# Side-chain swaps in a minibinder against a bacterial MerR-type protein

The surface that this binder covers belongs to a bacterial HTH MerR-type domain-containing protein. It is mostly helical, with aromatic and aliphatic side chains interspersed with polar groups that offer hydrogen bonds.

Target sequence: MTIKEVSEKYGITQDTLRYYERVGMIPPVTRTSSGIRNYNKNDLAWVQQSINMRNFLDRFDVQEVLKNNRLTSTQIIEDVFSLL

Starting minibinder, 85 residues: PKAREALAELKRREELLKASAKRPSPEGAQALREVVEGADIEDPLVAMFLGHYLAVAEEAVRSGDQERFGIGLLGIRYVVYEQAQ

All structures and outcomes described here are predictions from modelling, and none has been checked by experiment.

Binder helix 3 lies against target W46 and Q49 and the loop around G24. Helix 4 stretches from target Y19 and V23 across to F56 and L84, while helix 1 covers target F81. Each design is made from the running best, initially the starting sequence, and compared with it.

## M48→Q/Y53→T/E67→V

The swaps M48→Q/Y53→T/E67→V are predicted to be very harmful. Beforehand, binder M48 and Y53 rest against target W46, and binder Y53 and E67 hydrogen-bond to target Q49 and Y19, respectively. Threonine is much shorter than tyrosine, and valine's side chain cannot hydrogen-bond, so both polar links may be lost. The design cannot be placed reliably enough to tell.

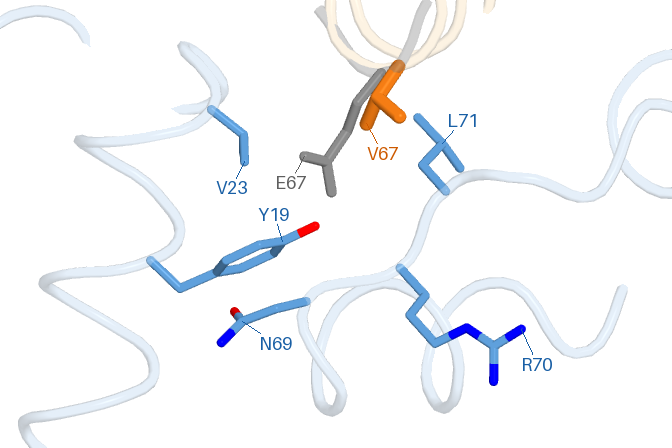
E67→V overlaid on the earlier pose near target Y19, V23 and L71, with the old side chain gray, the new one orange and target residues blue. These views use one predicted model apiece and draw its polar contacts as dashes; some don't hold up in repeat predictions, and the text doesn't count them.

## L17→V/Y53→W/V56→K

L17→V/Y53→W/V56→K is computed to be strongly unfavorable, and no dependable binding arrangement emerges. Valine shortens the binder side chain facing target F81, tryptophan removes the hydroxyl that bonds to target Q49, and lysine puts a long, charged chain where binder V56 meets target G24. Any of these could be responsible.

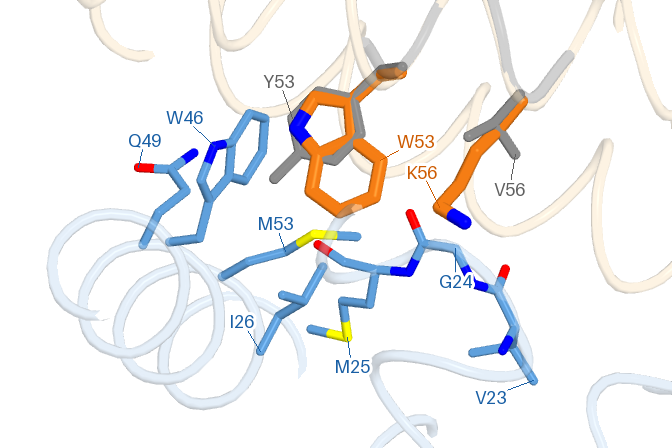
Y53→W/V56→K overlaid on the earlier pose, beside target G24, W46 and Q49.

## E67→W/L74→Y

Enlarging two helix 4 residues with E67→W/L74→Y is predicted to be very harmful. Binder W67 touches target V23 and L66 but gives up the hydrogen bond to Y19. Binder Y74 keeps the leucine's partners, target L57, I77 and V80, and bonds to the backbone of I76 and I77. However, binder K18, V56 and I71 lose contacts, suggesting that the added bulk disturbs the wider fit.

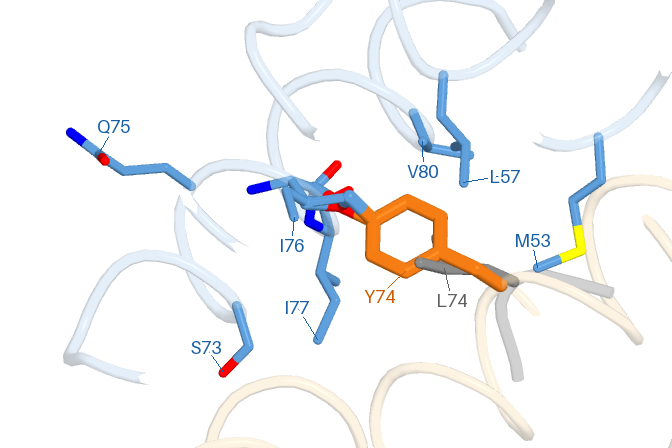
L74→Y among target L57, I76, I77 and V80.

## Y78→W/Y81→R

The design with Y78→W/Y81→R is computed to be unfavorable. Binder W78 meets the same target residues as the tyrosine, N52, M53 and F56, so the larger ring finds no new partner. Binder R81 stays against target F56 but no longer reaches L84, perhaps because a flexible, charged chain covers this nonpolar patch less well than a ring.

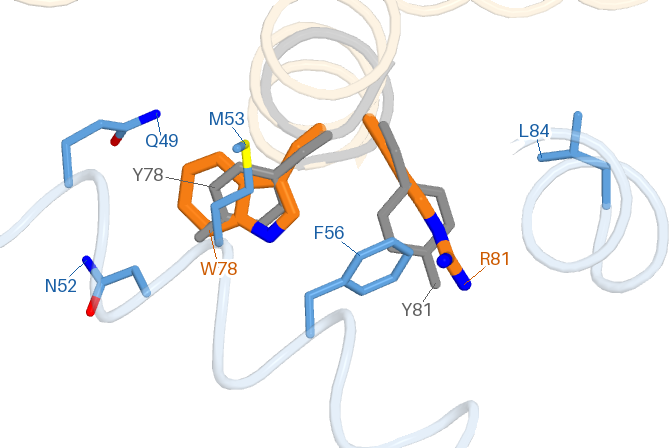
Y78→W/Y81→R with target N52, M53, F56 and L84.

## R77→Q/Y78→F

R77→Q/Y78→F is predicted to be helpful and becomes the running best. Binder Q77 touches only target V80, giving up the arginine's hydrogen bonds to the backbone of V80 and F81. Binder F78 retains target N52, M53 and F56. Among other adjustments, binder L10 reaches target L84, and binder I71 and L74 reach target T72. Shedding a charge and a hydroxyl may suit this largely hydrophobic surface, although neither swap can be credited separately.

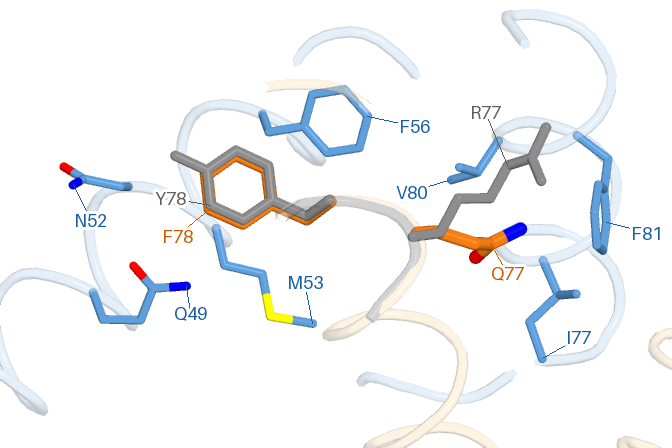
R77→Q/Y78→F with target N52, M53, F56, V80 and F81.

## F49→V/Y53→F/F78→I

Together, F49→V/Y53→F/F78→I are computed to be highly unfavorable. Binder V49 loses target W46 and only grazes Q49. Binder F53 lies against target M53 instead of W46 and cannot hydrogen-bond to Q49, while binder I78 keeps only target F56. Thinner coverage of this central helix probably explains the decline.

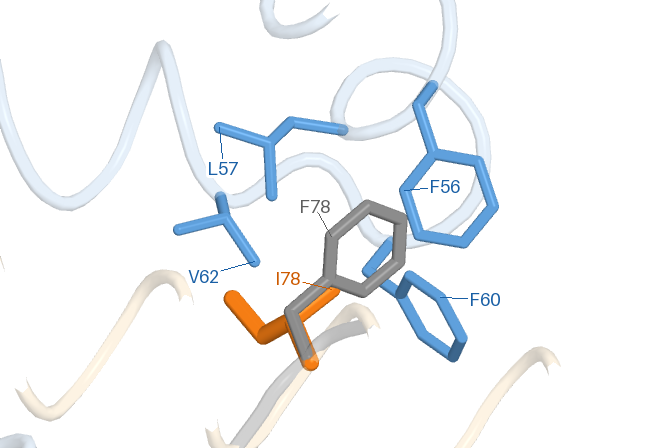
F78→I near target F56, L57 and F60, with the old binder superimposed on the new pose.

## F49→L/I71→T/F78→A

The combination F49→L/I71→T/F78→A is predicted to be harmless, but brings no gain and is not kept. Binder L49 still covers target W46 and Q49. Binder T71 stays beside target V23 and M25 and adds a hydrogen bond to the V23 backbone, and binder A78 still touches target M53 and F56. Rings at binder positions 49 and 78 thus appear dispensable here, though the new bond may offset a cost.

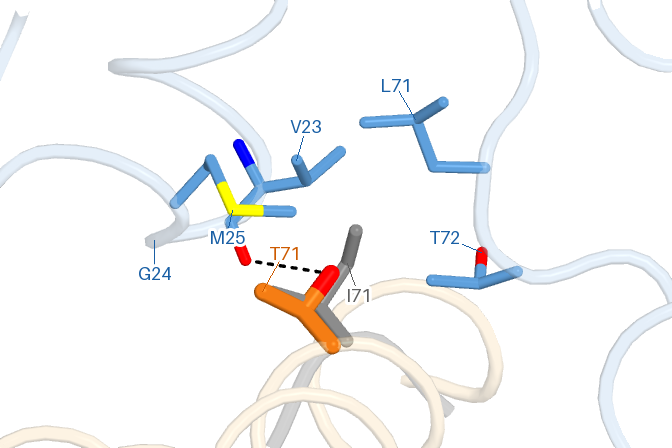
I71→T beside target V23, G24 and M25.

## E67→L/L73→T

A strongly unfavorable result is computed for E67→L/L73→T. The binder adopts a different pose: its residue 67 leaves target Y19 and V23 to brush F81 and L84, while its residue 73 moves from target I77 and F81 to G24. Removing a hydrogen bond while making a hydrophobic contact polar may undo what orients helix 4.

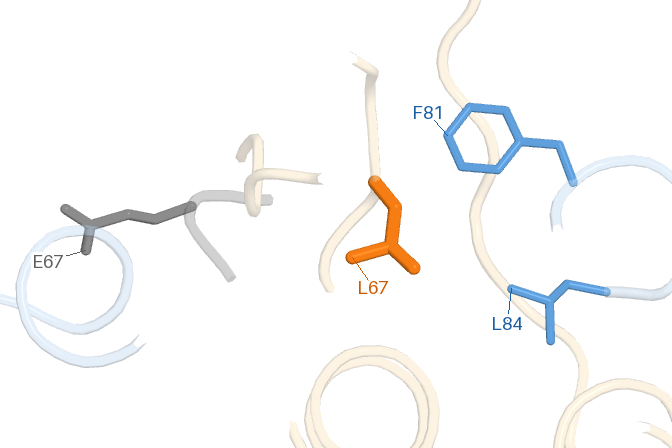
E67→L near target F81 and L84, with the old binder superimposed on the new pose.

## E14→V/L73→F

E14→V/L73→F is predicted to be very harmful. In the running best, binder E14 and L73 both touch target F81, and L73 also meets target I77. Neither replacement keeps a consistent contact, and the binder shifts, separating its L7, L10 and K11 from target L84. Shape may matter more around target F81 than added hydrophobic surface.

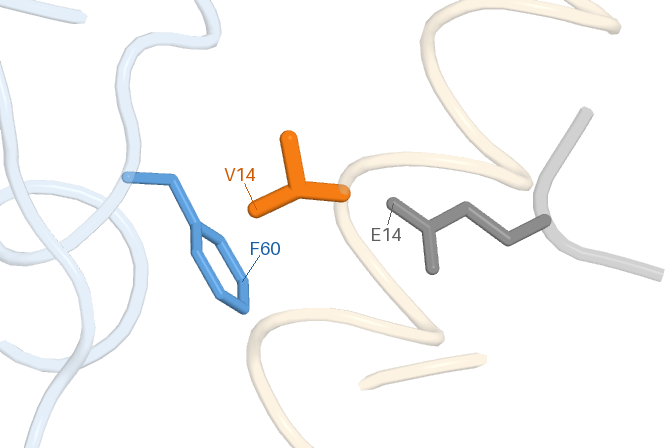
E14→V and target F60, with the old binder superimposed on the new pose.

## F78→W/Y81→K

The pair F78→W/Y81→K is computed to be highly unfavorable. Tryptophan again finds no new partner. Binder K81 bonds to the backbone of target L83 but abandons F56, and binder Y53 loses its hydrogen bond to target Q49. As with the earlier arginine design, the cost could come from bulk at binder position 78, loss of the ring at 81, or both.

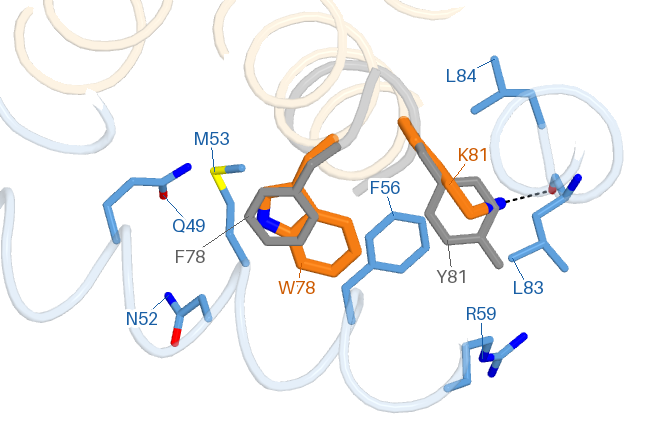
F78→W/Y81→K with target M53, F56, L83 and L84.

## F49→R/F78→K

Introducing positive charges through F49→R/F78→K is predicted to be severely harmful, and leaves the binder's placement uncertain. The two phenylalanines cover target W46, Q49, N52, M53 and F56. None of these is acidic, so the new side chains would probably have to shed water without a compensating salt bridge.

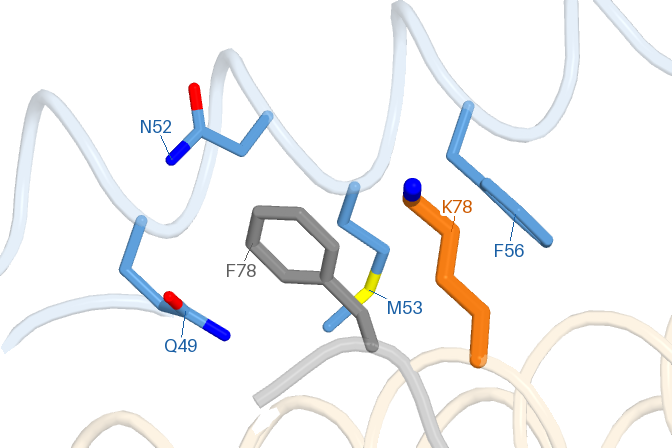
F78→K with target Q49, N52, M53 and F56.

## L17→R/M48→A

L17→R/M48→A is computed to be strongly unfavorable. Binder residue 17 leaves target F81 for a hydrogen bond to Q75 and a salt bridge with D79. Binder A48 only skims target W46, where methionine covers both N42 and W46. The pose shifts and helix 1 loses target L84, so the new polar links apparently fail to repay the lost packing.

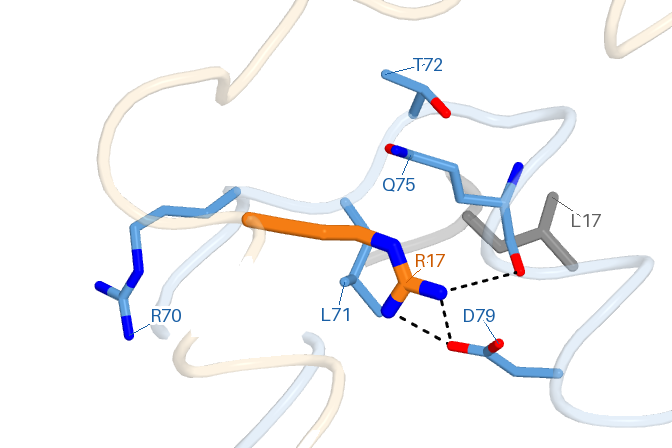
L17→R near target L71, Q75 and D79, with the old binder superimposed on the new pose.

## L7→K/Y53→L/F78→L

The design carrying L7→K/Y53→L/F78→L is predicted to be very harmful to binding. It yields no trustworthy pose, so only the old contacts offer clues. Lysine replaces a nonpolar partner of target L84, and binder L53 cannot bond to target Q49. Since alanine is tolerated at binder position 78 in another combination, these seem likelier causes than the leucine there.

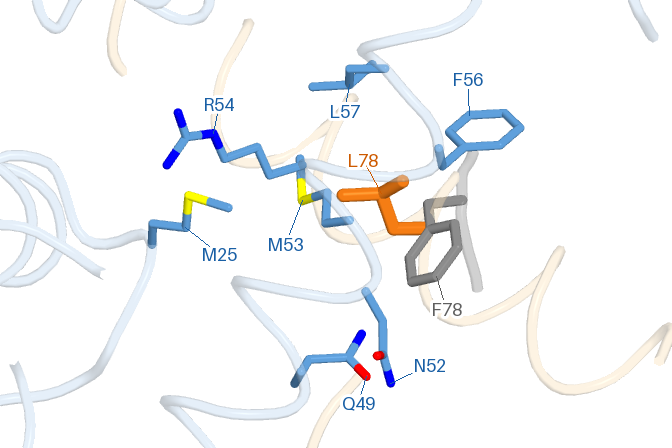
F78→L overlaid on the earlier pose, beside target N52, M53 and F56.

## L10→I/K18→M/Q66→T

L10→I/K18→M/Q66→T is computed to be neutral, and the running best is unchanged. Binder I10 adds target F81 to its contact with L84, and binder M18 adds target I77 to E78 and F81. Binder residue 66 loses a marginal contact with target T74. The extra packing brings no clear benefit, which the contacts alone do not explain.

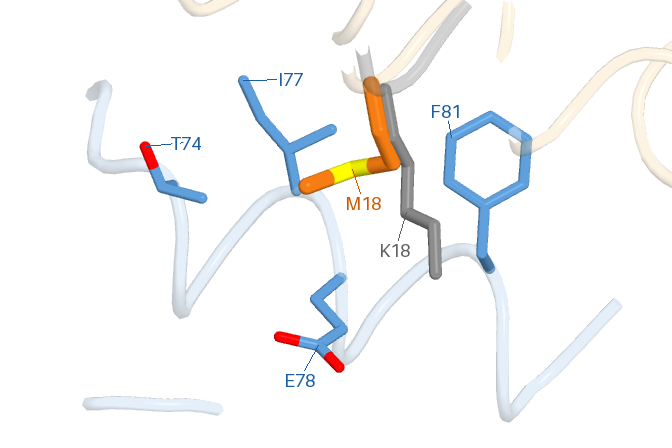
K18→M beside target I77, E78 and F81.

## L45→Q/M48→E/Q77→L

The swaps L45→Q/M48→E/Q77→L are computed to be favorable and are carried into the running best. Binder E48 hydrogen-bonds to target N42 and W46, which methionine merely rests against. Binder L77 covers target F81 as well as V80, and binder L74 regains target V80. Binder residue 45 remains at the fringe of target A45. The carboxylate plausibly suits the amide and indole donors, and leucine the nonpolar patch, but their contributions are not separated.

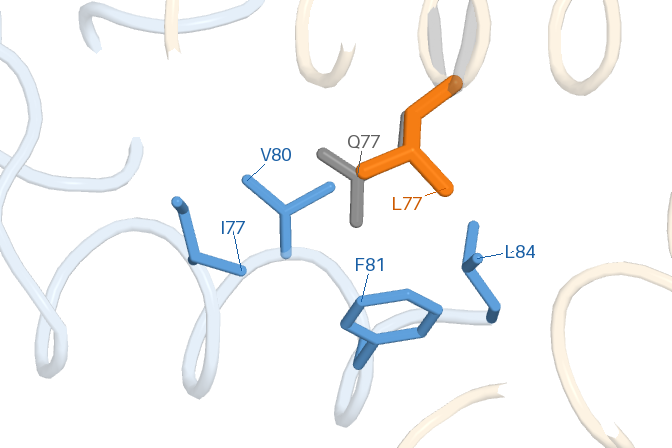
Q77→L among target I77, V80, F81 and L84.

## F49→M/Y53→V/I71→G

F49→M/Y53→V/I71→G is predicted to be very harmful. Binder M49 preserves the contacts with target W46 and Q49, but binder V53 loses both, and binder G71 no longer holds target V23 and M25. The bond from binder E67 to target Y19 also disappears. The shortened residues probably leave gaps, and glycine may loosen helix 4.

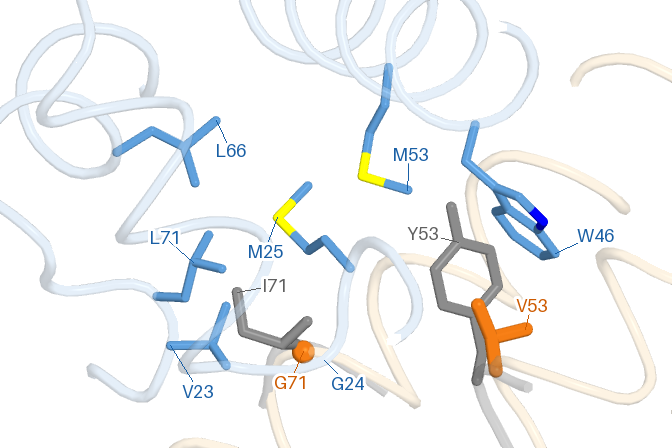
Y53→V/I71→G with target V23, M25, W46 and M53.

## L45→Q/M48→E/R77→L/Y78→F in the whole complex

The best design overall differs from the start by L45→Q/M48→E/R77→L/Y78→F. It is computed to be far more favorable than the starting binder, with a confidently predicted interface.

Final sequence: PKAREALAELKRREELLKASAKRPSPEGAQALREVVEGADIEDPQVAEFLGHYLAVAEEAVRSGDQERFGIGLLGILFVVYEQAQ

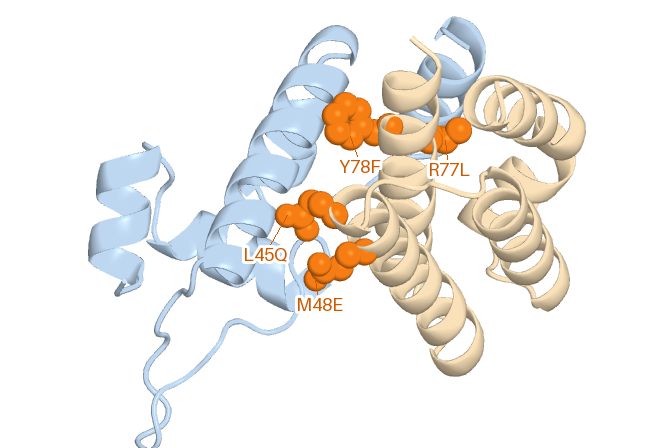
The final complex, with the target pale blue, the binder pale orange and the side chains of L45→Q/M48→E/R77→L/Y78→F as orange spheres.

The predictions favor hydrophobic coverage held in register by well-placed hydrogen bonds. On the binder, this means tyrosine at 53 for target W46 and Q49, glutamate at 67 for target Y19, and glutamate at 48 for target N42 and W46. Every design that replaces binder Y53 or E67 fares much worse, although neither is changed alone. Binder H52 and R68 bond to the target backbone, but are never varied.

For nonpolar coverage, the models favor binder leucines at 7, 17, 73, 74 and 77, facing the target stretch from I77 to L84, and tyrosine at 81 against target F56. Binder position 49 suits a hydrophobic chain long enough to reach target W46. Phenylalanine at 78 and isoleucine at 71 complete the binder's face, with alanine and threonine tolerated there in one combination.

Because the swaps come in groups, the cautions are inferences. The predictions argue against positive charges at binder positions 7, 17, 49, 56, 78 and 81, against enlarging 67, 73, 74 or 78 with bulky rings, and against glycine at 71. They favor a new polar contact when the surrounding packing and the pose are preserved.